The target was SH3 domain-binding glutamic acid-rich-like protein.

Target sequence: MMLVYFHLRSREHFSLIKKKQQDVVRFLEANKIEFEEVDITMSEEQRQWMYKNIPPEKKPAQGNPLPPQIFNGDRYCGDYDSFFEAKESNTVYSFLGLKPRLASKVGKS

Starting antibody Fv, with heavy (HC) and light (LC) chains each numbered sequentially: VH: QVQLVQSGAEVKKPGASVKVSCKAFGYTFSEYVMHWVRQAPGQGLEWVGWISDDGFYTRYAQKFQGRVTMTRDTSISTAYMELSRLRSDDTAVYYCARGDSDLDDSFDSWGQGTMVTVSS VL: DIQMTQSPSSVSASVGDRVTIACQASQYISDYLNWYQQRPGKAPQLLIYAASNLASGVPSRFSGSGSGTDFTLTINSLQPEDFATYYCQQPDVNSFTFGGGTKLEIK

Computed backbone of the complex, before any changes:
């Protein structure tokens, strides 16, 4: 299963978007979650794919969806706000459509 | 020197539309976000929306959704704000302002303002 | 949307005074808070970004502080050109909300 991560890399766009993108990446790296970065400023095709593949009810009322946008394959996981909520409620693995890691749990061998 | 020069004052009737222009000088226009802010007479500042450096993204304040359109033309370094279905409480000075990601998305340069009067 | 509340709405002061203006956000915004000065009849000008950083050309008598939800603009030793209206602003990409403003008047 491939996690596709979309984000904007333009330095002129917004510093707060850059910070949100970094927060997602740092979380994925810290938890050793495999992901692929897609820079939508470098590909109109990828930009259009992202827009078409966000469920209509999850799109903003106006304008194009802002990065980061998080997918697991073709499944839309959410934007930064929904990722942040999932982090705060300890539901990030469910948000990403992944099974929880079991490495640190008291478990049966 | 960064400078933003706006189109002249407009007088409109309720129900009409207005399109305000903002021409940029002294910087690479295509590298910066443009914001629009309005100020009714005697009132504070109210953010209207922004258009991204490449024009692909826009965001409008909720109260303007469905009535405002922001565009830009890089070939002439000009941004536009069009507000439709005007009503008397849209009477205000409309400013363009450059957003600067190196200054934490602050508005580091402002146009002189365009007075839009909606007479009923 | 994040609401920004400024206080006081106006203040009278004399040249040479120290003035403090408060701004409160309705939710946590870290240090993402800008301040603008607007002199009568003029466009606003950037004064402070990221809560405490002076914009280019701004005199050192201006300072900003705060983080989280509570922010302060301080003007030490007021000068005649400082009598203006001051606005705080949070720069969230979906709302860019301004405070209601604080008018600083000569006593």
């Amino acid at each position: 299963m491939m996690l596709v991560y979309f984000h904007l890399r333009s330095r002129e766009h917004f510093s707060l978007i850059k910070k949100k993108q970094q927060d997602v990446v740092r979380f994925l790296e810290a938890n050793k979650i495999e992901f692929e970065e897609v820079d939508i400023t470098m590909s109109e095709e990828q930009r259009q794919w992202m827009y078409k593949n966000i469920p209509p009810e999850k799109k903003p009322a106006q304008g194009n969806p802002l990065p980061p946008q998080i997918f697991n394959g073709d499944r839309y996981c959410g934007d930064y706000d929904s990722f942040f909520e999932a982090k705060e409620s300890n539901t990030v693995y469910s948000f990403l459509g992944l099974k929880p890691r079991l490495a640190s749990k008291v478990g049966k061998s | 020197q960064v400078q933003l020069v706006q189109s002249g004052a407009e007088v409109k009737k309720p129900g009409a539309s207005v399109k305000v222009s903002c021409k940029a000088f002294g910087y690479t226009f295509s590298e910066y976000v443009m914001h629009w802010v309005r100020q009714a007479p005697g009132q504070g500042l109210e953010w209207v929306g922004w258009i991204s450096d490449d024009g692909f993204y826009t965001r409008y304040a909720q109260k303007f959704q469905g009535r405002v359109t922001m565009t830009r033309d890089t070939s002439i370094s000009t941004a536009y704000m069009e507000l439709s279905r005007l009503r008397s409480d849209d009477t205000a000075v409309y400013y363009c302002a450059r957003g600067d990601s190196d200054l934490d998305d602050s508005f580091d340069s402002w146009g002189q303002g365009t007075m839009v009067t909606v007479s009923s | 949307d994040i609401q920004m509340t400024q206080s006081p709405s106006s203040v009278s002061a004399s040249v040479g005074d120290r003035v403090t203006i408060a701004c409160q956000a309705s939710q946590y915004i870290s240090d993402y808070l800008n301040w603008y000065q607007q002199r009568p009849g003029k466009a606003p000008q950037l004064l402070i970004y990221a809560a405490s950083n002076l914009a280019s050309g701004v005199p050192s008598r201006f300072s900003g502080s705060g983080s989280g939800t509570d922010f302060t603009l301080t003007i030490n030793s007021l000068q005649p050109e400082d009598f203006a209206t001051y606005y705080c602003q949070q720069p969230d990409v979906n709302s860019f909300t301004f405070g209601g403003g604080t008018k600083l008047e000569i006593k």

Every structure and binding outcome described here was predicted by computation, and none was measured.

The first round put alanine in place of HC Val33, a CDR-H1 residue that rested against target Phe14. The variant ranked about level with the starting design, which remained the reference, the design to beat. Alanine still reached target Phe14, which may explain why the trimming was tolerated, although HC Asp105 no longer packed against target Ser15.

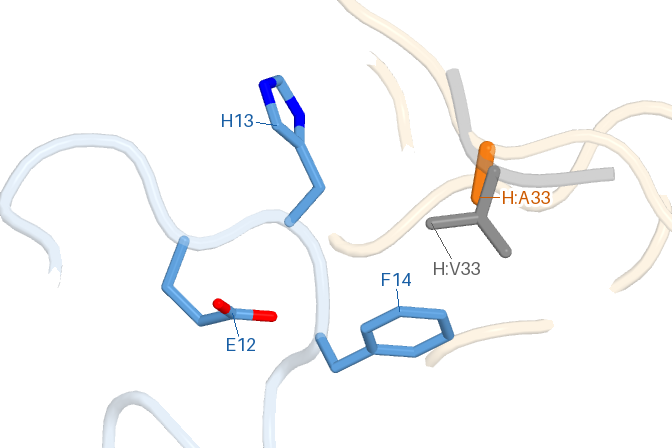
Alanine (orange) in place of HC Val33 (gray), with target Glu12, His13 and Phe14 in blue. In every panel, a dashed line is a polar contact in that particular model; some don't hold up in repeat predictions, and the text doesn't count them.

Round two tried serine in place of HC Gly55, in CDR-H2, where the glycine had no persistent contact with the target. The substitution was predicted to stabilize the complex and was carried forward. Serine made no persistent contact either, so the interface offered no direct explanation. It may have restricted a flexible loop.

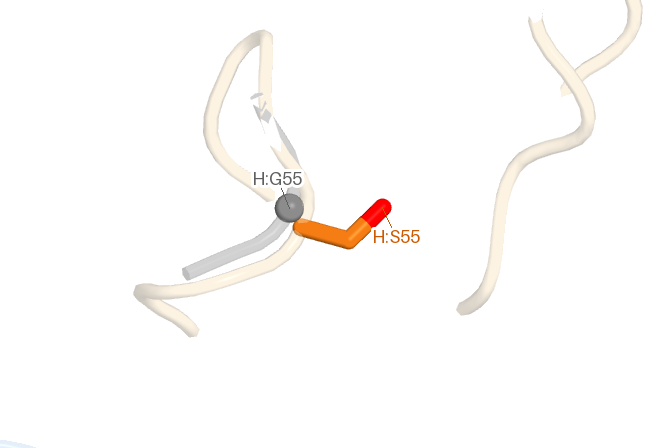
Serine in place of HC Gly55, with no target residue near enough to be drawn.

Next came tyrosine in place of HC Asp105. This CDR-H3 aspartate lay against target Phe14 and Ser15 and hydrogen-bonded to the Ser15 backbone. The variant ranked lower and was dropped. It could not be placed reliably on the target, but a bulky ring would plausibly be a poor replacement for a small carboxylate bound to the main chain.

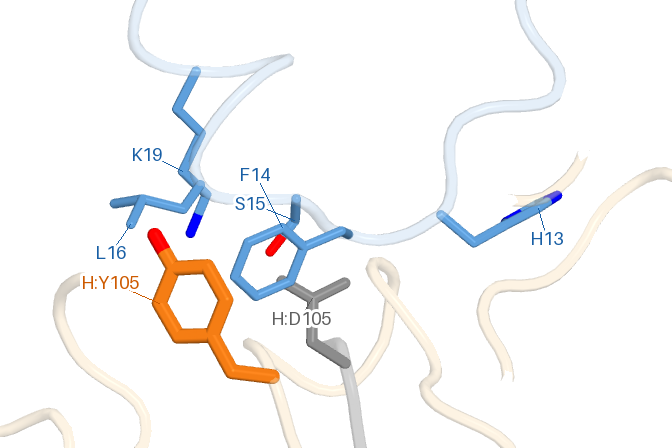
Tyrosine in place of HC Asp105, with target His13, Phe14, Ser15, Leu16 and Lys19.

Round four put tyrosine in place of HC Glu31, in CDR-H1, which only grazed target Arg11 and Glu12. Predicted affinity was essentially unchanged, and the glutamate stayed. The tyrosine leaned on target Arg11, and its backbone hydrogen-bonded to target His13. Apparently neither these contacts nor the removal of an acid near target Glu12 brought a net benefit.

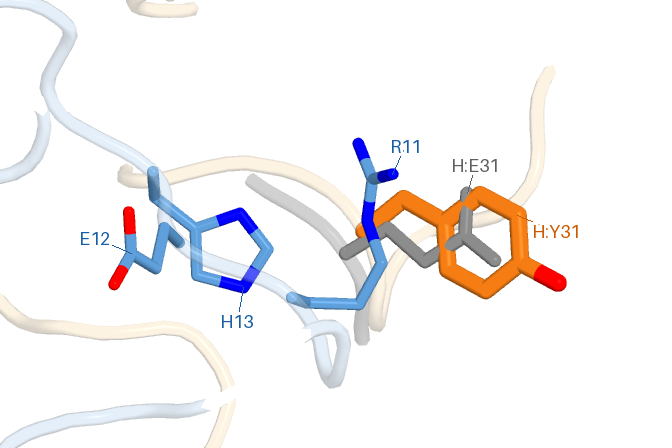
Tyrosine in place of HC Glu31, beside target Arg11, Glu12 and His13.

The fifth round tested histidine in place of HC Arg59. From CDR-H2, the arginine lay along target Pro60, Gln62 and Leu66 and hydrogen-bonded to the backbone of target Gln62 and Asn64. The substitution was computed to be unfavorable and was not kept. Histidine retained only the packing against target Gln62, while HC Val33 picked up target His13. The shorter side chain probably could not reach the carbonyls that arginine had engaged.

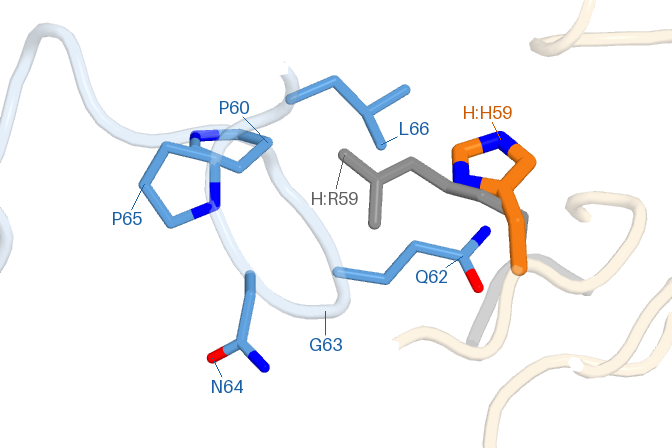
Histidine in place of HC Arg59, with target Pro60 and Gln62 through Leu66.

Round six put threonine in place of HC Asp105, which still touched target Phe14 and Ser15 and bonded to the Ser15 backbone. This was expected to reduce affinity, so the reference stood. No trustworthy pose emerged. Since a small polar residue had now lost ground as well as a large one, bulk alone seemed an unlikely cause, and the missing carboxylate a likelier one.

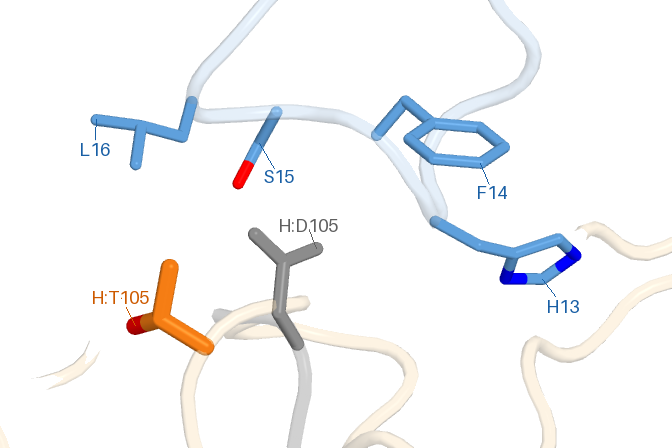
Threonine in place of HC Asp105, with target His13 through Leu16.

Round seven tried asparagine in place of HC Val33, the neighbor of target Phe14. The substitution was computed to be about neutral, and valine was retained. Asparagine met the same ring, suggesting that in this background the contact did not require a hydrophobic side chain.

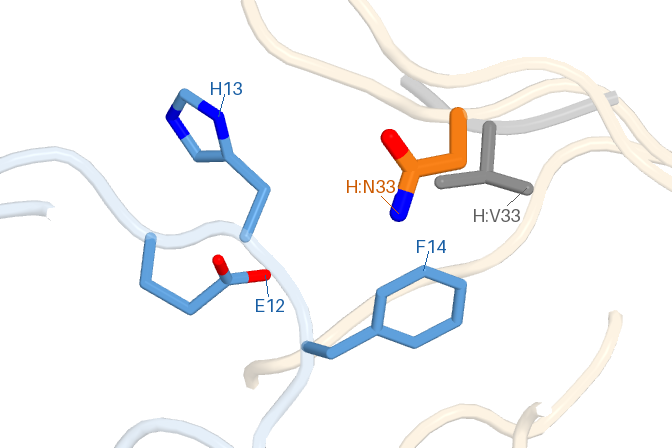
Asparagine in place of HC Val33, near target Glu12, His13 and Phe14.

The eighth round put asparagine in place of HC Tyr57, a CDR-H2 residue that spread across target His7, Asn64, Leu66 and Pro67. The variant ranked higher and became the reference. Asparagine touched only target Asn64, but added a hydrogen bond to its backbone, while HC Phe56 stopped packing against that residue. A well-placed amide may have suited this target loop better than broad aromatic coverage.

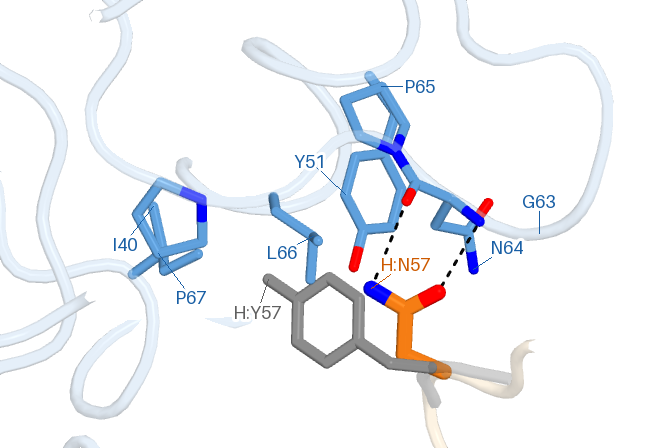
Asparagine in place of HC Tyr57, with target Ile40, Tyr51 and Gly63 through Pro67.

Round nine tested histidine in place of LC Val93, which sat in CDR-L3 against target Phe14 and Ile17. It was predicted to destabilize the complex and was discarded. Histidine kept those neighbors and also reached target Leu66, so lost contact was not the explanation. More likely, the polar imidazole was costly to bury against such a hydrophobic patch.

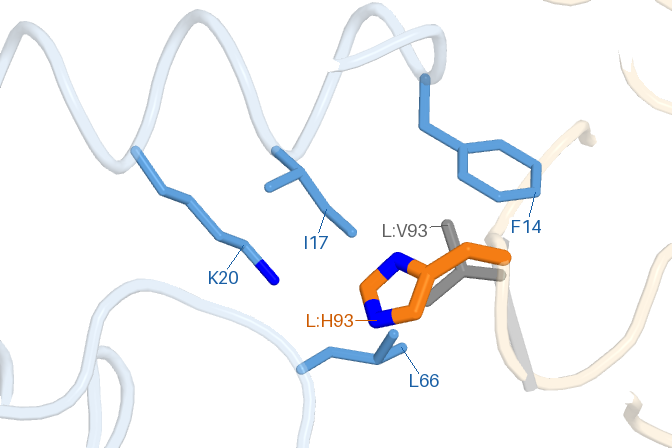
Histidine in place of LC Val93, with target Phe14, Ile17, Lys20 and Leu66.

Round ten again put alanine in place of HC Val33, still in contact with target Phe14. This time the variant ranked lower, and valine stayed. Alanine now scarcely reached the ring. The reference had acquired HC Ser55 and Asn57 since the first round, and a subtly different fit may have made the length of valine matter more.

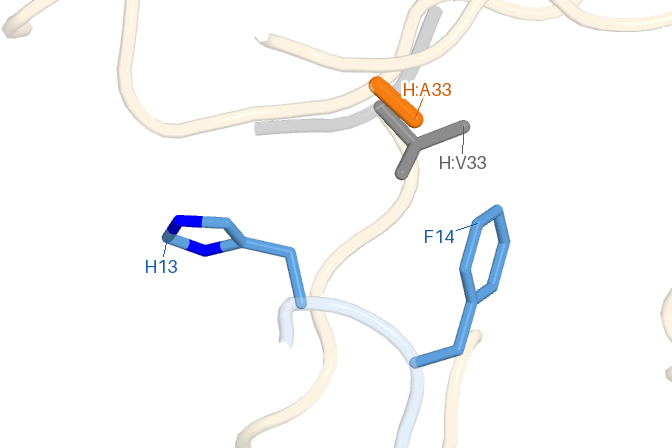
Alanine in place of HC Val33, beside target His13 and Phe14.

The eleventh round introduced aspartate in place of HC Ser52, a CDR-H2 residue with no lasting target contact. The substitution was expected to enhance affinity and joined the reference. Aspartate formed a salt bridge with target Arg9, and both hydrogen-bonded to and packed against target His13. The gain probably came from giving an unused position a charge complementary to this part of the target loop.

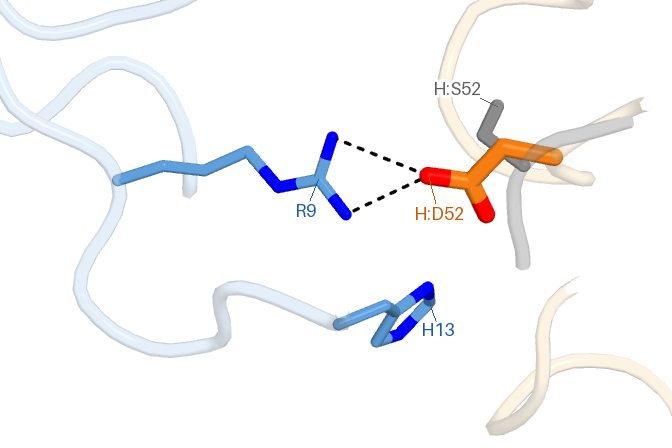
Aspartate in place of HC Ser52, with target Arg9 and His13.

Round twelve put threonine in place of HC Asp104, the CDR-H3 salt-bridge partner of target Lys19. The change was computed to be unfavorable and was left behind. Threonine merely brushed target Ser15, and HC Asp105 lost a hydrogen bond to the backbone of target Leu16. Besides supplying attraction, the ion pair may have held the neighboring aspartate in position.

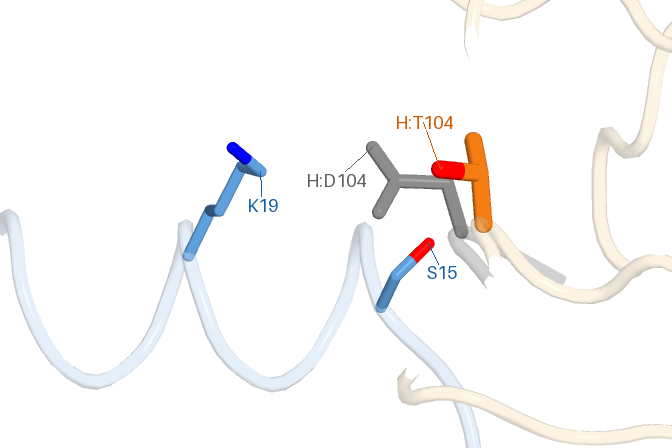
Threonine in place of HC Asp104, with target Ser15 and Lys19.

Round thirteen tried leucine in place of LC Pro91, in CDR-L3, which made only glancing contact with target Leu16. This was computed to be favorable, and the variant became the reference. Leucine itself was no more engaged than proline. However, LC Val93 gained contact with target Leu16 and Leu66, and HC Asp54 formed a salt bridge with target Arg11. The benefit looked indirect, perhaps because removing the proline let the loop and the wider interface settle differently.

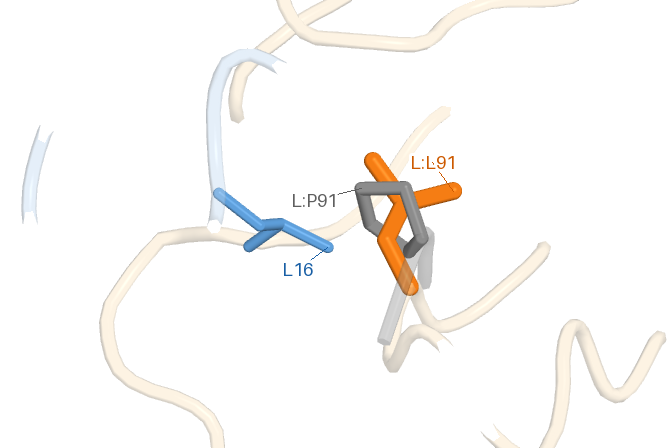
Leucine in place of LC Pro91, near target Leu16.

Round fourteen put glutamate in place of LC Asp92, another CDR-L3 residue at the fringe of target Leu16. The variant ranked lower and was not adopted. Glutamate only skimmed target Leu16 and Lys20, while HC Gln65, in the framework, gained a hydrogen bond to target Gln62. These contacts did not account for the decline.

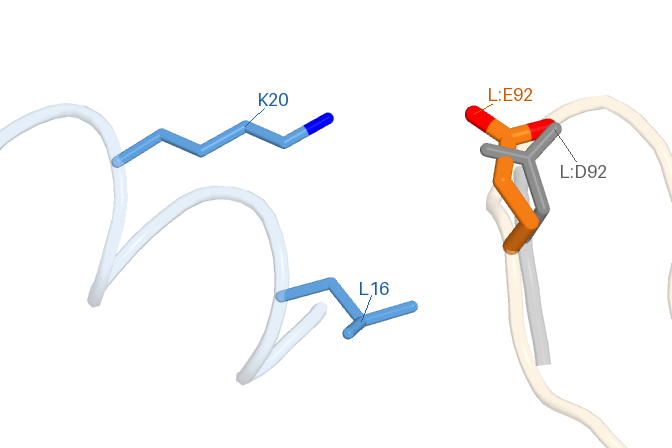
Glutamate in place of LC Asp92, with target Leu16 and Lys20.

The fifteenth round returned to threonine in place of HC Asp105, which now packed against target Phe14 and Ser15 and bonded to the backbone of both Ser15 and Leu16. It was predicted to destabilize the complex severely, and the aspartate stayed. Threonine kept only target Phe14, and the pose shifted. HC Asp100 and Ser101 engaged target Arg11 and HC Asp102 met target Ser15, but HC Val33 lost target His13 and Phe14, and HC Trp50 also came off Phe14. Exposed backbone amides at the start of a helix are good partners for a carboxylate, so the aspartate probably anchored the binder there. That would fit every replacement tried at this position.

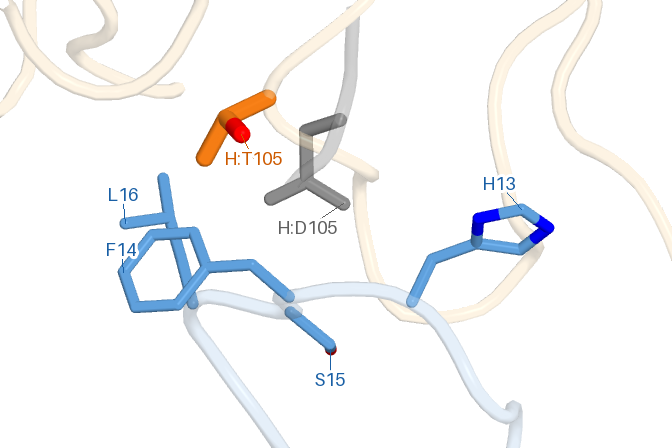
Threonine in place of HC Asp105, alongside target His13, Phe14, Ser15 and Leu16.

Round sixteen tested phenylalanine in place of LC Asp92, which had only marginal contact with target Leu16. The variant ranked far lower and was dropped. Its pose was too uncertain for contacts to be read. Since even glutamate had been disfavored, the short aspartate may have helped to shape CDR-L3 in a way that charge alone could not.

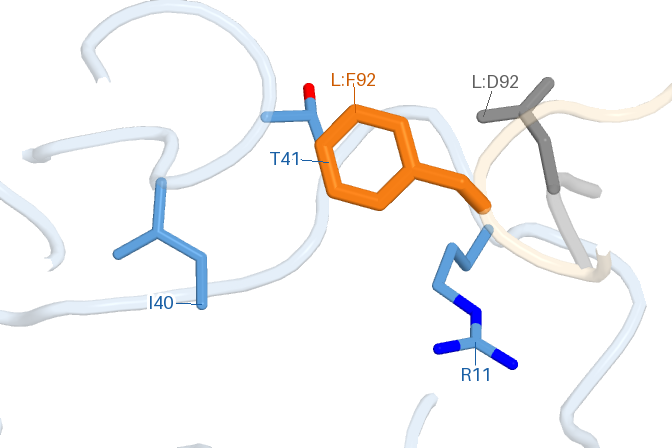
Phenylalanine in place of LC Asp92, with the old binder superposed on the new pose and target Arg11, Ile40 and Thr41 drawn.

Round seventeen put tyrosine in place of LC Phe96, a CDR-L3 ring that pressed against target Phe14. The substitution was expected to reduce affinity and was not kept. Tyrosine hardly touched target Phe14, HC Asp54 lost its salt bridge with target Arg11, and HC Ser55 lost a contact it had by then made with target Arg9. The added hydroxyl probably fitted poorly in this nonpolar space and disturbed the packing.

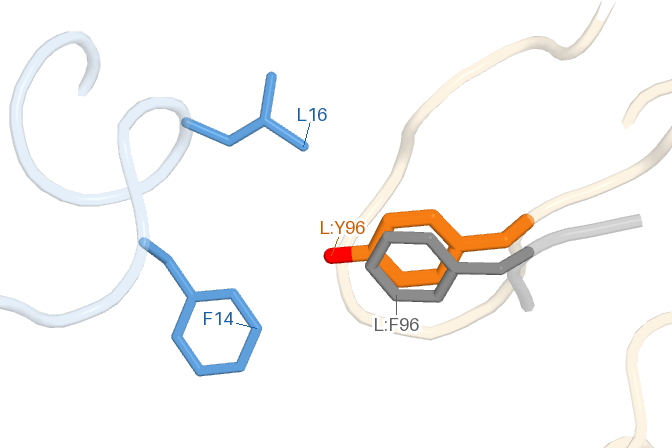
Tyrosine in place of LC Phe96, with target Phe14 and Leu16.

Round eighteen tried arginine in place of HC Tyr32, a CDR-H1 residue in faint contact with target His13. The variant ranked lower, leaving the reference unchanged. Arginine was just as peripheral, and HC Ser55 again lost target Arg9. Positive charge may have been unwelcome near a loop bearing target Arg9 and Arg11, though the contacts did not establish this.

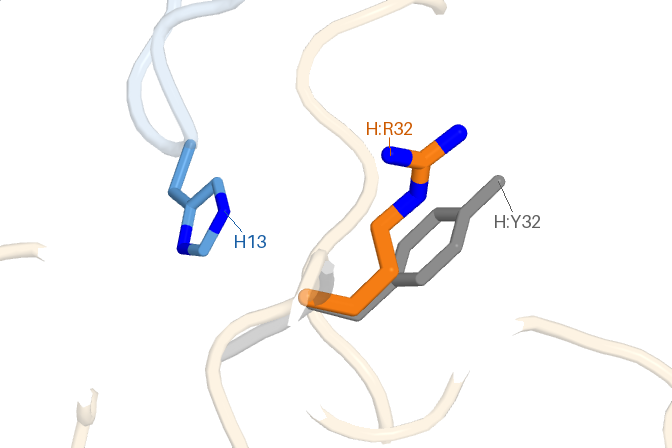
Arginine in place of HC Tyr32, near target His13.

The best design overall was the reference from round thirteen, which carried serine in place of HC Gly55, asparagine in place of HC Tyr57, aspartate in place of HC Ser52 and leucine in place of LC Pro91. It ranked far higher than the start, and its interface was predicted with confidence.

Final sequence: VH: QVQLVQSGAEVKKPGASVKVSCKAFGYTFSEYVMHWVRQAPGQGLEWVGWIDDDSFNTRYAQKFQGRVTMTRDTSISTAYMELSRLRSDDTAVYYCARGDSDLDDSFDSWGQGTMVTVSS VL: DIQMTQSPSSVSASVGDRVTIACQASQYISDYLNWYQQRPGKAPQLLIYAASNLASGVPSRFSGSGSGTDFTLTINSLQPEDFATYYCQQLDVNSFTFGGGTKLEIK

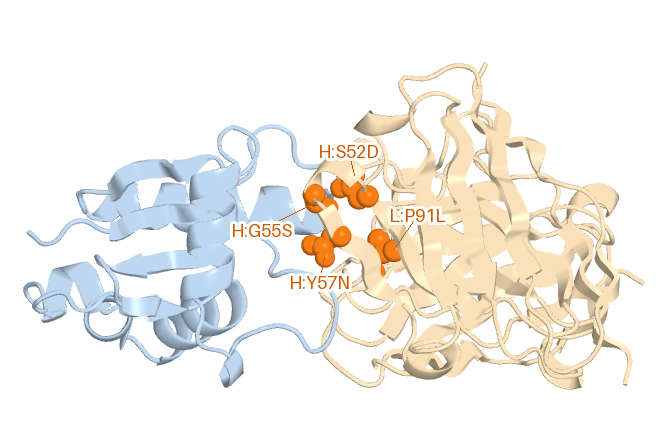
The whole final complex, with the target in pale blue, the binder in pale orange and the side chains that differ from the start as orange spheres.

Taken together, the predictions favored a binder that covered target Phe14 and nearby Leu16, Ile17 and Leu66 with nonpolar side chains, here HC Val33, HC Trp50, LC Val93 and LC Phe96. Around that core they favored aspartates: HC Asp105 on the backbone of target Ser15 and Leu16, HC Asp104 opposite target Lys19, HC Asp52 at target Arg9 and His13, and HC Asp54 at target Arg11, although Asp54, like Trp50, was never varied. The backbone of target Gln62 and Asn64 was best served by hydrogen-bond donors of suitable reach, the long HC Arg59 and the compact HC Asn57. HC Ser55 and LC Leu91 seemed to help mainly indirectly.

The predictions argued against removing the carboxylates of HC Asp104 and Asp105, shortening HC Arg59, adding polar groups at LC Val93 or Phe96, and placing arginine at HC position 32. They also disfavored shrinking HC Val33 once CDR-H2 had changed, and enlarging LC Asp92, however little of the target it appeared to touch.